The starting design is a 77-residue minibinder that lays two helices and their connecting loop against a mostly helical surface of its target, ribosomal RNA large subunit methyltransferase E from Thermoplasma.

Target sequence: MTGDRRDEYYWKAKKEQLRSRAAFKLEFLLDRYRVVRKGDAVIEIGSSPGGWTQVLNSLARKIISIDLQEMEEIAGVRFIRCDIFKETIFDDIDRALREEGIEKVDDVVSDAMAKVSGIPSRDHAVSYQIGQRVMEIAVRYLRNGGNVLLKQFQGDMTNDFIAIWRKNFSSYKISKPPASRGSSSEIYIMFFGFKAP

Starting binder: DTEELFAIFMKMFDIVDQFIPYKGDPEVQRLRKLQYQFMDKARAYMKSKDPKEREKLYNEAMKLNKEFQKLAKKLSQ

Co-folded model of the target and the binder:
Amino acid sequence: MTGDRRDEYYWKAKKEQLRSRAAFKLEFLLDRYRVVRKGDAVIEIGSSPGGWTQVLNSLARKIISIDLQEMEEIAGVRFIRCDIFKETIFDDIDRALREEGIEKVDDVVSDAMAKVSGIPSRDHAVSYQIGQRVMEIAVRYLRNGGNVLLKQFQGDMTNDFIAIWRKNFSSYKISKPPASRGSSSEIYIMFFGFKAP
Amino acid sequence: DTEELFAIFMKMFDIVDQFIPYKGDPEVQRLRKLQYQFMDKARAYMKSKDPKEREKLYNEAMKLNKEFQKLAKKLSQ
Repeated sequence: MTGDRRDEYYWKAKKEQLRSRAAFKLEFLLDRYRVVRKGDAVIEIGSSPGGWTQVLNSLARKIISIDLQEMEEIAGVRFIRCDIFKETIFDDIDRALREEGIEKVDDVVSDAMAKVSGIPSRDHAVSYQIGQRVMEIAVRYLRNGGNVLLKQFQGDMTNDFIAIWRKNFSSYKISKPPASRGSSSEIYIMFFGFKAP
Repeated sequence: DTEELFAIFMKMFDIVDQFIPYKGDPEVQRLRKLQYQFMDKARAYMKSKDPKEREKLYNEAMKLNKEFQKLAKKLSQ
């Protein structure tokens, strides 16, 4: 044994807290906005450690989960370990959809974020880049009428982001969960009713 | 309402996060138990469509929050 057992147990407890926090956040959003409906096929981006995945699995007919980090296997969930910025992501999603007999998904959801730096302008810029990529994936795989839910750390480019992507959807909503102590700029942007080009 | 319960829940997680290094302490375990009990009531509140049941669940959740905050204050000194 090469590690401190207290360090292992500490990190397990921390991970459990993060999963529970994420799960409840999604439960709130789904209750309020119904962005994902029972029986939907869903692409989930940023699924590790699985807090959103477990909530979605109780509701969706199929989940294709994508994360750079490993996630414990969940029955009925198709997991892709991949960096969404690599072009191979499209081959991986195409293969998963074909094998599941799905042409287009009903929803694309993302709780993805790189490690928070604590520097608001940097965290915003990274979240904007991730958001752009999430939307590129979404417009490729969403069915007509499909929905998007994504996390962003709000900043200077948030209004431009919404202005660009709202043109492809019937409506949008923003949810700002109450900030923890400190300066959280976390928001959730939802786009409803995808209009395929 | 649901937004109020969500805000309380998020504050509870921030508070509990401060005590993770002491997770073996019986009082910290009690604090985490209150957090989970609140979460269960809040989930039931969100799923219920009966106004009387929602009011009961809301009141129970608020009682749990009061107990949580009292214990958290004690643990902080």

All structures and binding outcomes here are computed, not measured, and may be mistaken.

On binder helix 1, F6 nestles against target F24 and F28, F13 against target Q17, S20 and R21, and I20 against target Y10, A13, K14 and Q17. Helix 2 covers target F24 and E27. Below, residues belong to the binder unless marked as the target's. Each variant is built from, and compared with, the best design so far, called the reference.

## Variant 1

Q: On helix 2, Y36 grazes target Q17 and S20, R43 salt-bridges target E27, and M46 touches target F24, E27 and D31. Is Y36→T/R43→K/M46→L predicted to bind more weakly or more strongly?

A: More weakly, most likely. No reliable bound structure emerges, so contacts cannot explain the decline.

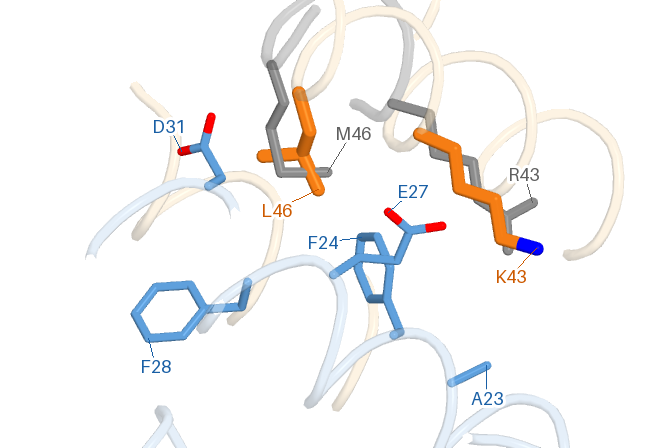
M46→L/R43→K is shown near target F24, E27 and D31, with old side chains gray, new ones orange and target residues blue. The close-ups each come from a single predicted structure, whose polar contacts are dashed; the discussion ignores those that don't recur across predictions.

## Variant 2

Q: On helix 2, Q35 brushes target Q17 and A42 rests on target F24. Is the prediction for Q35→R/A42→T gain, loss or no change?

A: Essentially no change. R35 hydrogen-bonds to target Q17 and T42 still meets target F24, but R43 and M46 lose some packing, perhaps offsetting the new bond.

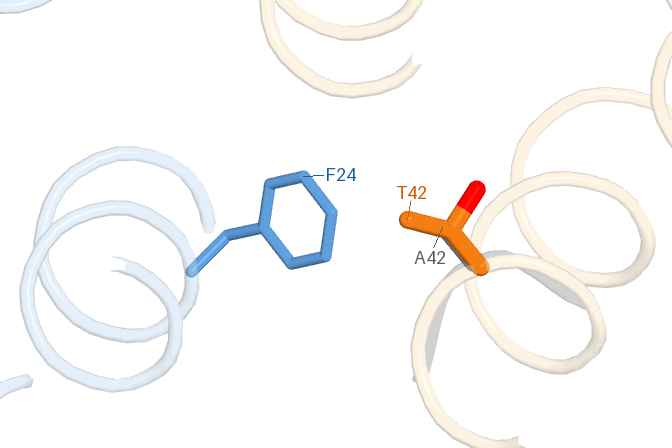
A42→T is shown beside target F24.

## Variant 3

Q: I20 sits against target Y10, A13, K14 and Q17, while V16 (helix 1) and R32 (helix 2) skim target Q17. Should we expect V16→S/I20→Q/R32→K to keep, gain or lose binding?

A: It is likely to lose binding. Its placement is uncertain, though polar replacements at 16 and 20 plausibly remove useful hydrophobic surface.

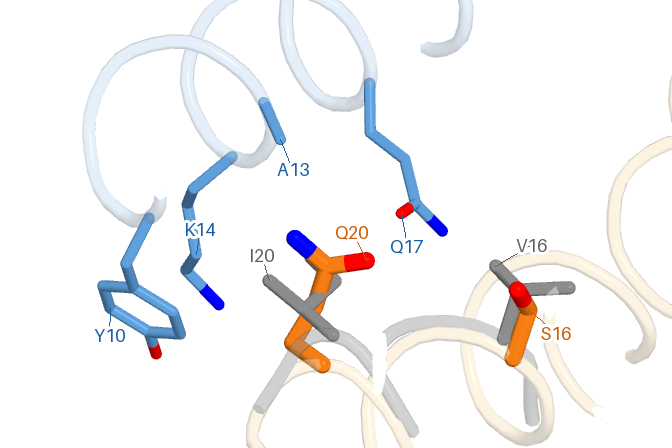
V16→S/I20→Q appears near target Y10, A13, K14 and Q17.

## Variant 4

Q: Early in helix 1, T2 touches target F28 and A7 just reaches target P178. Would T2→D/A7→L help or hurt the modelled interaction?

A: Neither, really. L7 lies against target P178 and A179, while D2 brings its negative charge near target D31. Added packing and repulsion may cancel.

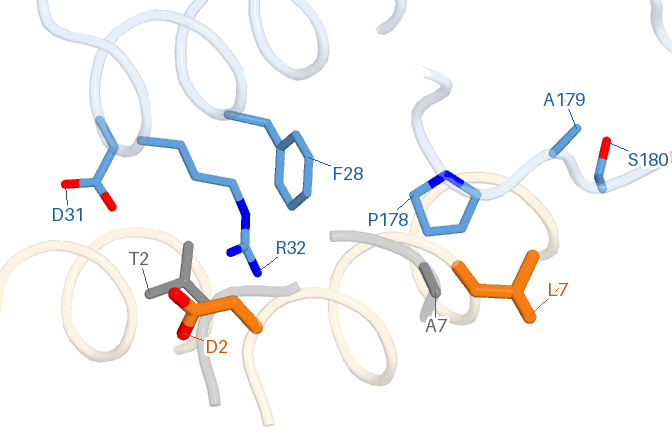
T2→D/A7→L appears with target F28, D31, P178 and A179.

## Variant 5

Q: I20 contacts target Y10, A13, K14 and Q17, and A42 contacts target F24. How should I20→L/A42→V rank in predicted binding?

A: Far above the reference, which it now replaces. Both positions keep their partners, and M46 leaves target F24. Leucine's different branching or valine's extra bulk may fit more snugly, but neither is tested alone.

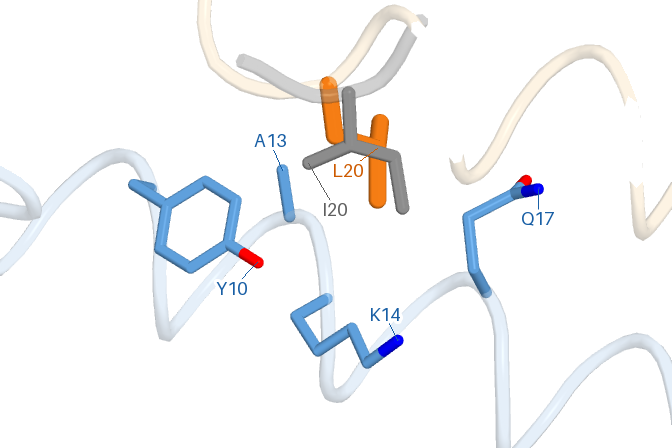
I20→L is shown against target Y10, A13, K14 and Q17.

## Variant 6

Q: L20 covers the patch around target A13, and R43 pairs with target E27. Is L20→V/R43→Y expected to bind more weakly or more strongly?

A: Far more weakly, with no dependable bound arrangement. Valine may be too short to span the patch, although the bulky tyrosine could also be responsible.

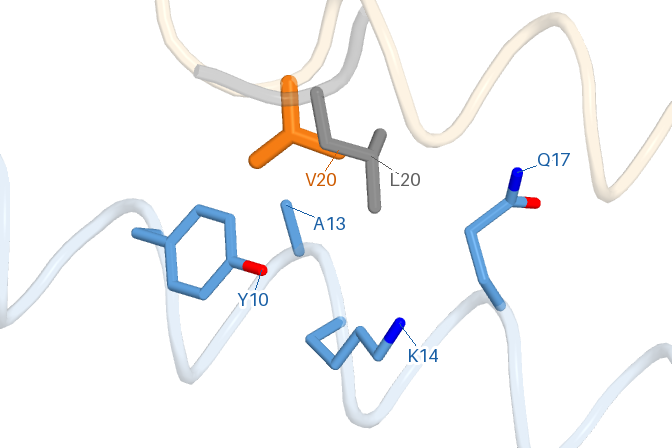
L20→V appears beside target Y10, A13, K14 and Q17.

## Variant 7

Q: Loop residue K23 leans on target Y9 and A13, and R32 now salt-bridges target E16. Gain, loss or no change from K23→A/R32→I?

A: A predicted gain, making this the reference. A23 retains only target Y9, and I32 merely brushes target Q17. Elsewhere, some contacts vanish, while M10 reaches target K25 and Q35 hydrogen-bonds to target Q17. Shedding two long, charged side chains may let the helices settle differently.

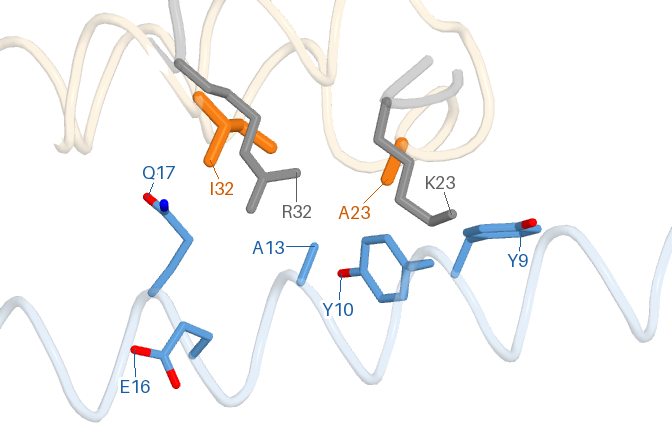
K23→A/R32→I appears with target Y9, A13, E16 and Q17.

## Variant 8

Q: L20 spans target Y10, A13, K14 and Q17, and loop residue G24 grazes target Y9. Is L20→M/G24→N expected to keep, gain or lose binding?

A: It probably loses binding. N24 and Q29 engage target Y9, but M20 misses target Q17. Flexible methionine may fit less well, or the loop may need glycine's backbone freedom.

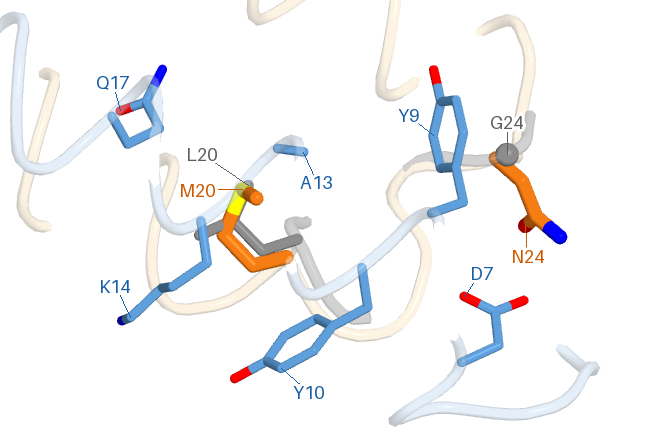
L20→M/G24→N is drawn with target Y9, Y10, A13 and Q17.

## Variant 9

Q: E3, on helix 1, salt-bridges target R32, while Y36 touches target E16 and hydrogen-bonds to target Q17. Would E3→R/Y36→F help or hurt?

A: Neither, by prediction. R3 hydrogen-bonds to the backbone of target K176 and touches target P178, while F36 meets target S20. The new contacts seem to balance the old.

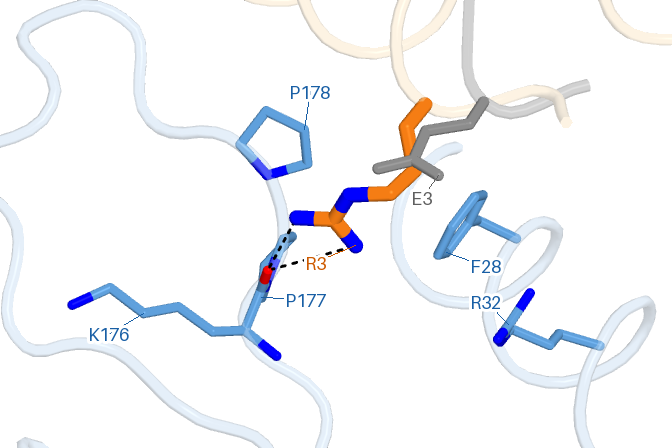
E3→R appears near target R32, K176 and P178.

## Variant 10

Q: On helix 1, V16 rests on target Q17 and D17 pairs with target K14. Where should V16→L/D17→E rank in computed binding?

A: About level with the reference. The longer E17 salt-bridges both target K14 and R181, but L16 and Y36 loosen their hold on target Q17, possibly an even trade.

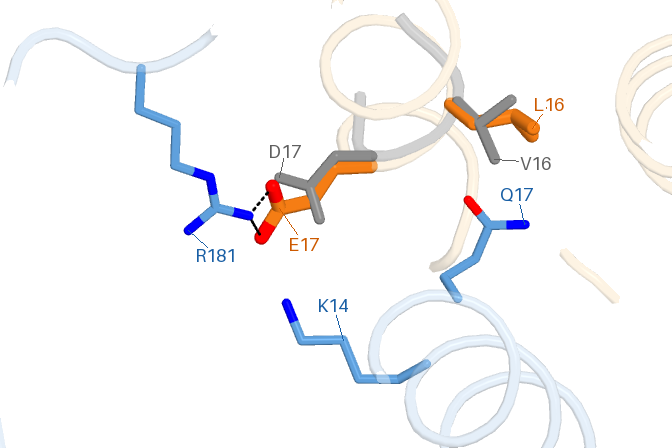
V16→L/D17→E is shown with target K14, Q17 and R181.

## Variant 11

Q: T2 now skims target D31, and Y36 engages target E16 and Q17. Would T2→I/Y36→F weaken or strengthen predicted binding?

A: Probably neither. I2 finds no lasting partner, and F36 lies against target E16 and S20. The tyrosine's hydrogen bond again looks dispensable.

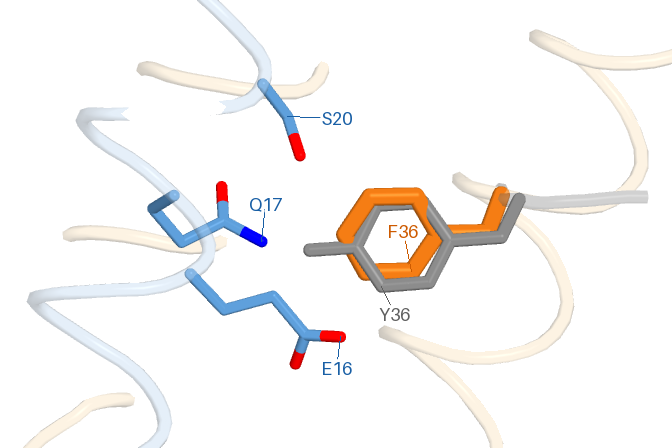
Y36→F appears beside target E16, Q17 and S20.

## Variant 12

Q: F6 sits among target F24, K25, F28, P177 and P178, and L20 covers the patch around target A13. Gain, loss or no change from F6→W/L20→R?

A: A large predicted loss. W6 gives up target F24, and R20 gives up target A13 and Q17. An oversized ring, a charge replacing hydrophobic packing, or both could be the cause.

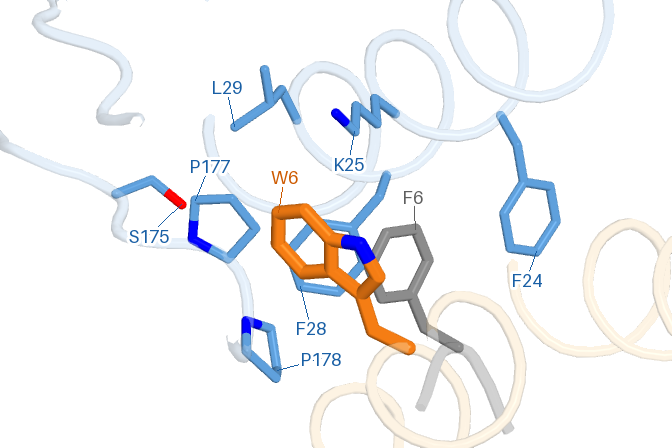
F6→W is drawn among target F24, K25, F28, P177 and P178.

## Variant 13

Q: L20 and loop residue P21 share target Y10, while V42 meets target F24. Should L20→M/P21→K/V42→F keep, gain or lose binding?

A: It is expected to lose heavily. M20 and F42 keep their partners, but K21 scarcely reaches target Y10, and R43 and M46 lose packing against target E27 and D31, respectively. Phenylalanine might push helix 2 outward, though the other replacements may contribute.

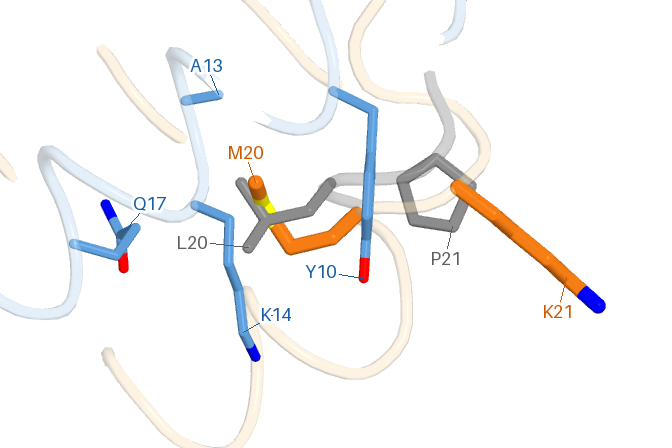
L20→M/P21→K appears with target Y10, A13, K14 and Q17.

## Variant 14

Q: L20 occupies its patch around target A13, and A23 touches target Y9. Would L20→G/A23→F help or hurt the modelled interaction?

A: Hurt, and greatly. G20 hardly contacts the target and P21 leaves target Y10, while F23 takes over leucine's partners. Reaching them from the loop is apparently no substitute, and glycine may also destabilize the helix.

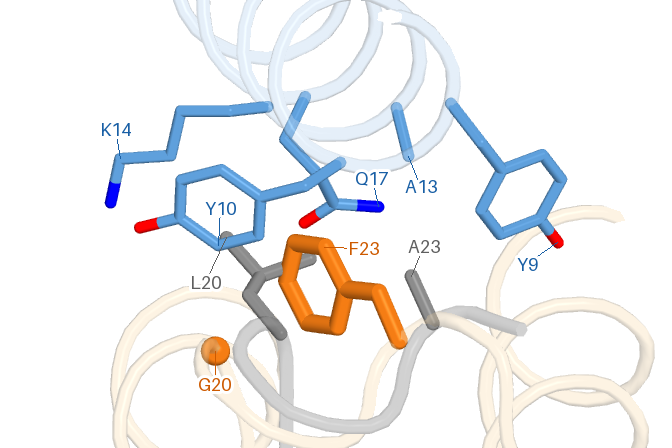
L20→G/A23→F is shown near target Y9, Y10, A13, K14 and Q17.

## Variant 15

Q: On helix 1, D14 grazes target R21 and R181, and V16 touches target Q17. On helix 2, M39 lies against target F24. How should D14→E/V16→K/M39→R rank in predicted binding?

A: Far below the reference. K16 and R39 hydrogen-bond to target Q17 and S20, respectively, but E14 has no stable partner and L20 loses target A13 and Q17. Crowding long, charged side chains into the interface may cost more than their bonds repay.

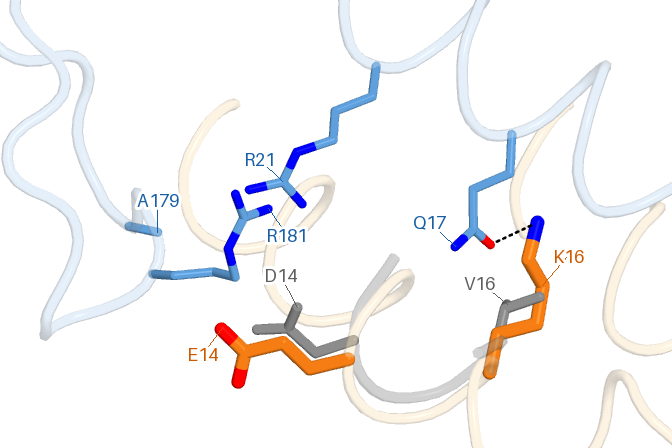
D14→E/V16→K appears near target Q17, R21 and R181.

## Variant 16

Q: F9, on helix 1, touches target F24, P21 touches target Y10, and R43 salt-bridges target E27. Is F9→M/P21→V/R43→V predicted to bind more weakly or more strongly?

A: More strongly, and it becomes the reference. M9 and V21 keep those partners, V43 contacts target F24 and E27, and K47 takes over the salt bridge. Better hydrophobic cover of target F24 may help, but no single replacement can be credited.

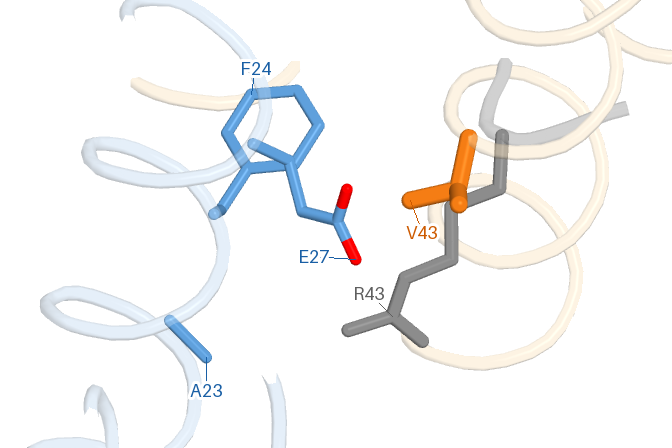
R43→V is drawn beside target A23, F24 and E27.

## Variant 17

Q: E3 pairs with target R32, M10 on helix 1 lies along target R21 and K25, and Y36 hydrogen-bonds to target Q17. Gain, loss or no change from E3→R/M10→V/Y36→H?

A: A predicted loss. R3 finds no consistent partner, V10 shifts to target P178, H36 meets target E16, and F6 loses target K25 and P177. Since variant 9 tolerates R3, suspicion leans toward the shorter V10 or the histidine.

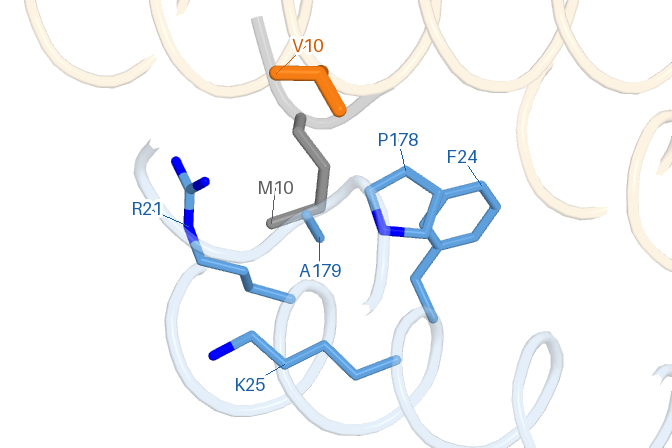
M10→V appears with target R21, K25 and P178.

## What this target wants

The best design overall is variant 16, predicted to bind far better than the start, with a confidently modelled interface. It carries I20→L/A42→V, K23→A/R32→I and F9→M/P21→V/R43→V.

Final binder: DTEELFAIMMKMFDIVDQFLVYAGDPEVQRLIKLQYQFMDKVVAYMKSKDPKEREKLYNEAMKLNKEFQKLAKKLSQ

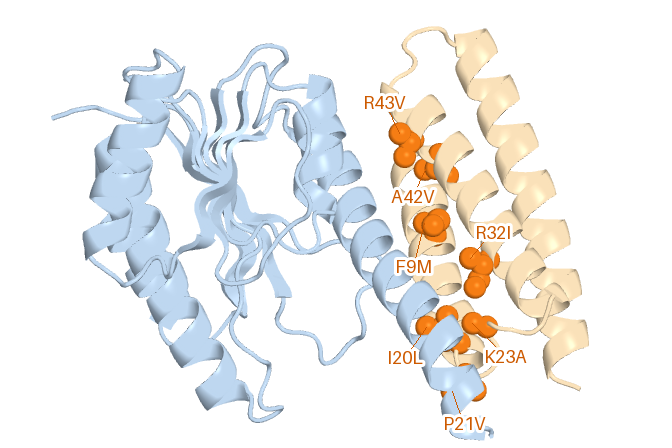
The final complex shows the target in pale blue and the binder in pale orange, with side chains changed from the start as orange spheres.

The predictions favor well-fitted hydrophobic side chains at two patches. Against target Y10, A13, K14 and Q17, they favor leucine at 20, with compact V21 and A23 nearby. Every variant replacing L20 ranks lower, though each carries other replacements too. Around target F24 and F28, they favor aromatic F6, methionines at 9, 39 and 46, and valines at 42 and 43. M10 and the never-varied F13 bridge the patches.

Complementary charges line the interface: E3, D14, D17 and K47 pair with target R32, R21, K14 and E27, respectively. Positions 2 and 3 appear tolerant, and 36 accepts tyrosine or phenylalanine.

With the caution that replacements come in groups, the predictions argue against small, polar or charged residues at 20, oversized rings at 6 and 42, and positive charges at 16 and 39. They give little reason to trade existing packing for an extra hydrogen bond or salt bridge.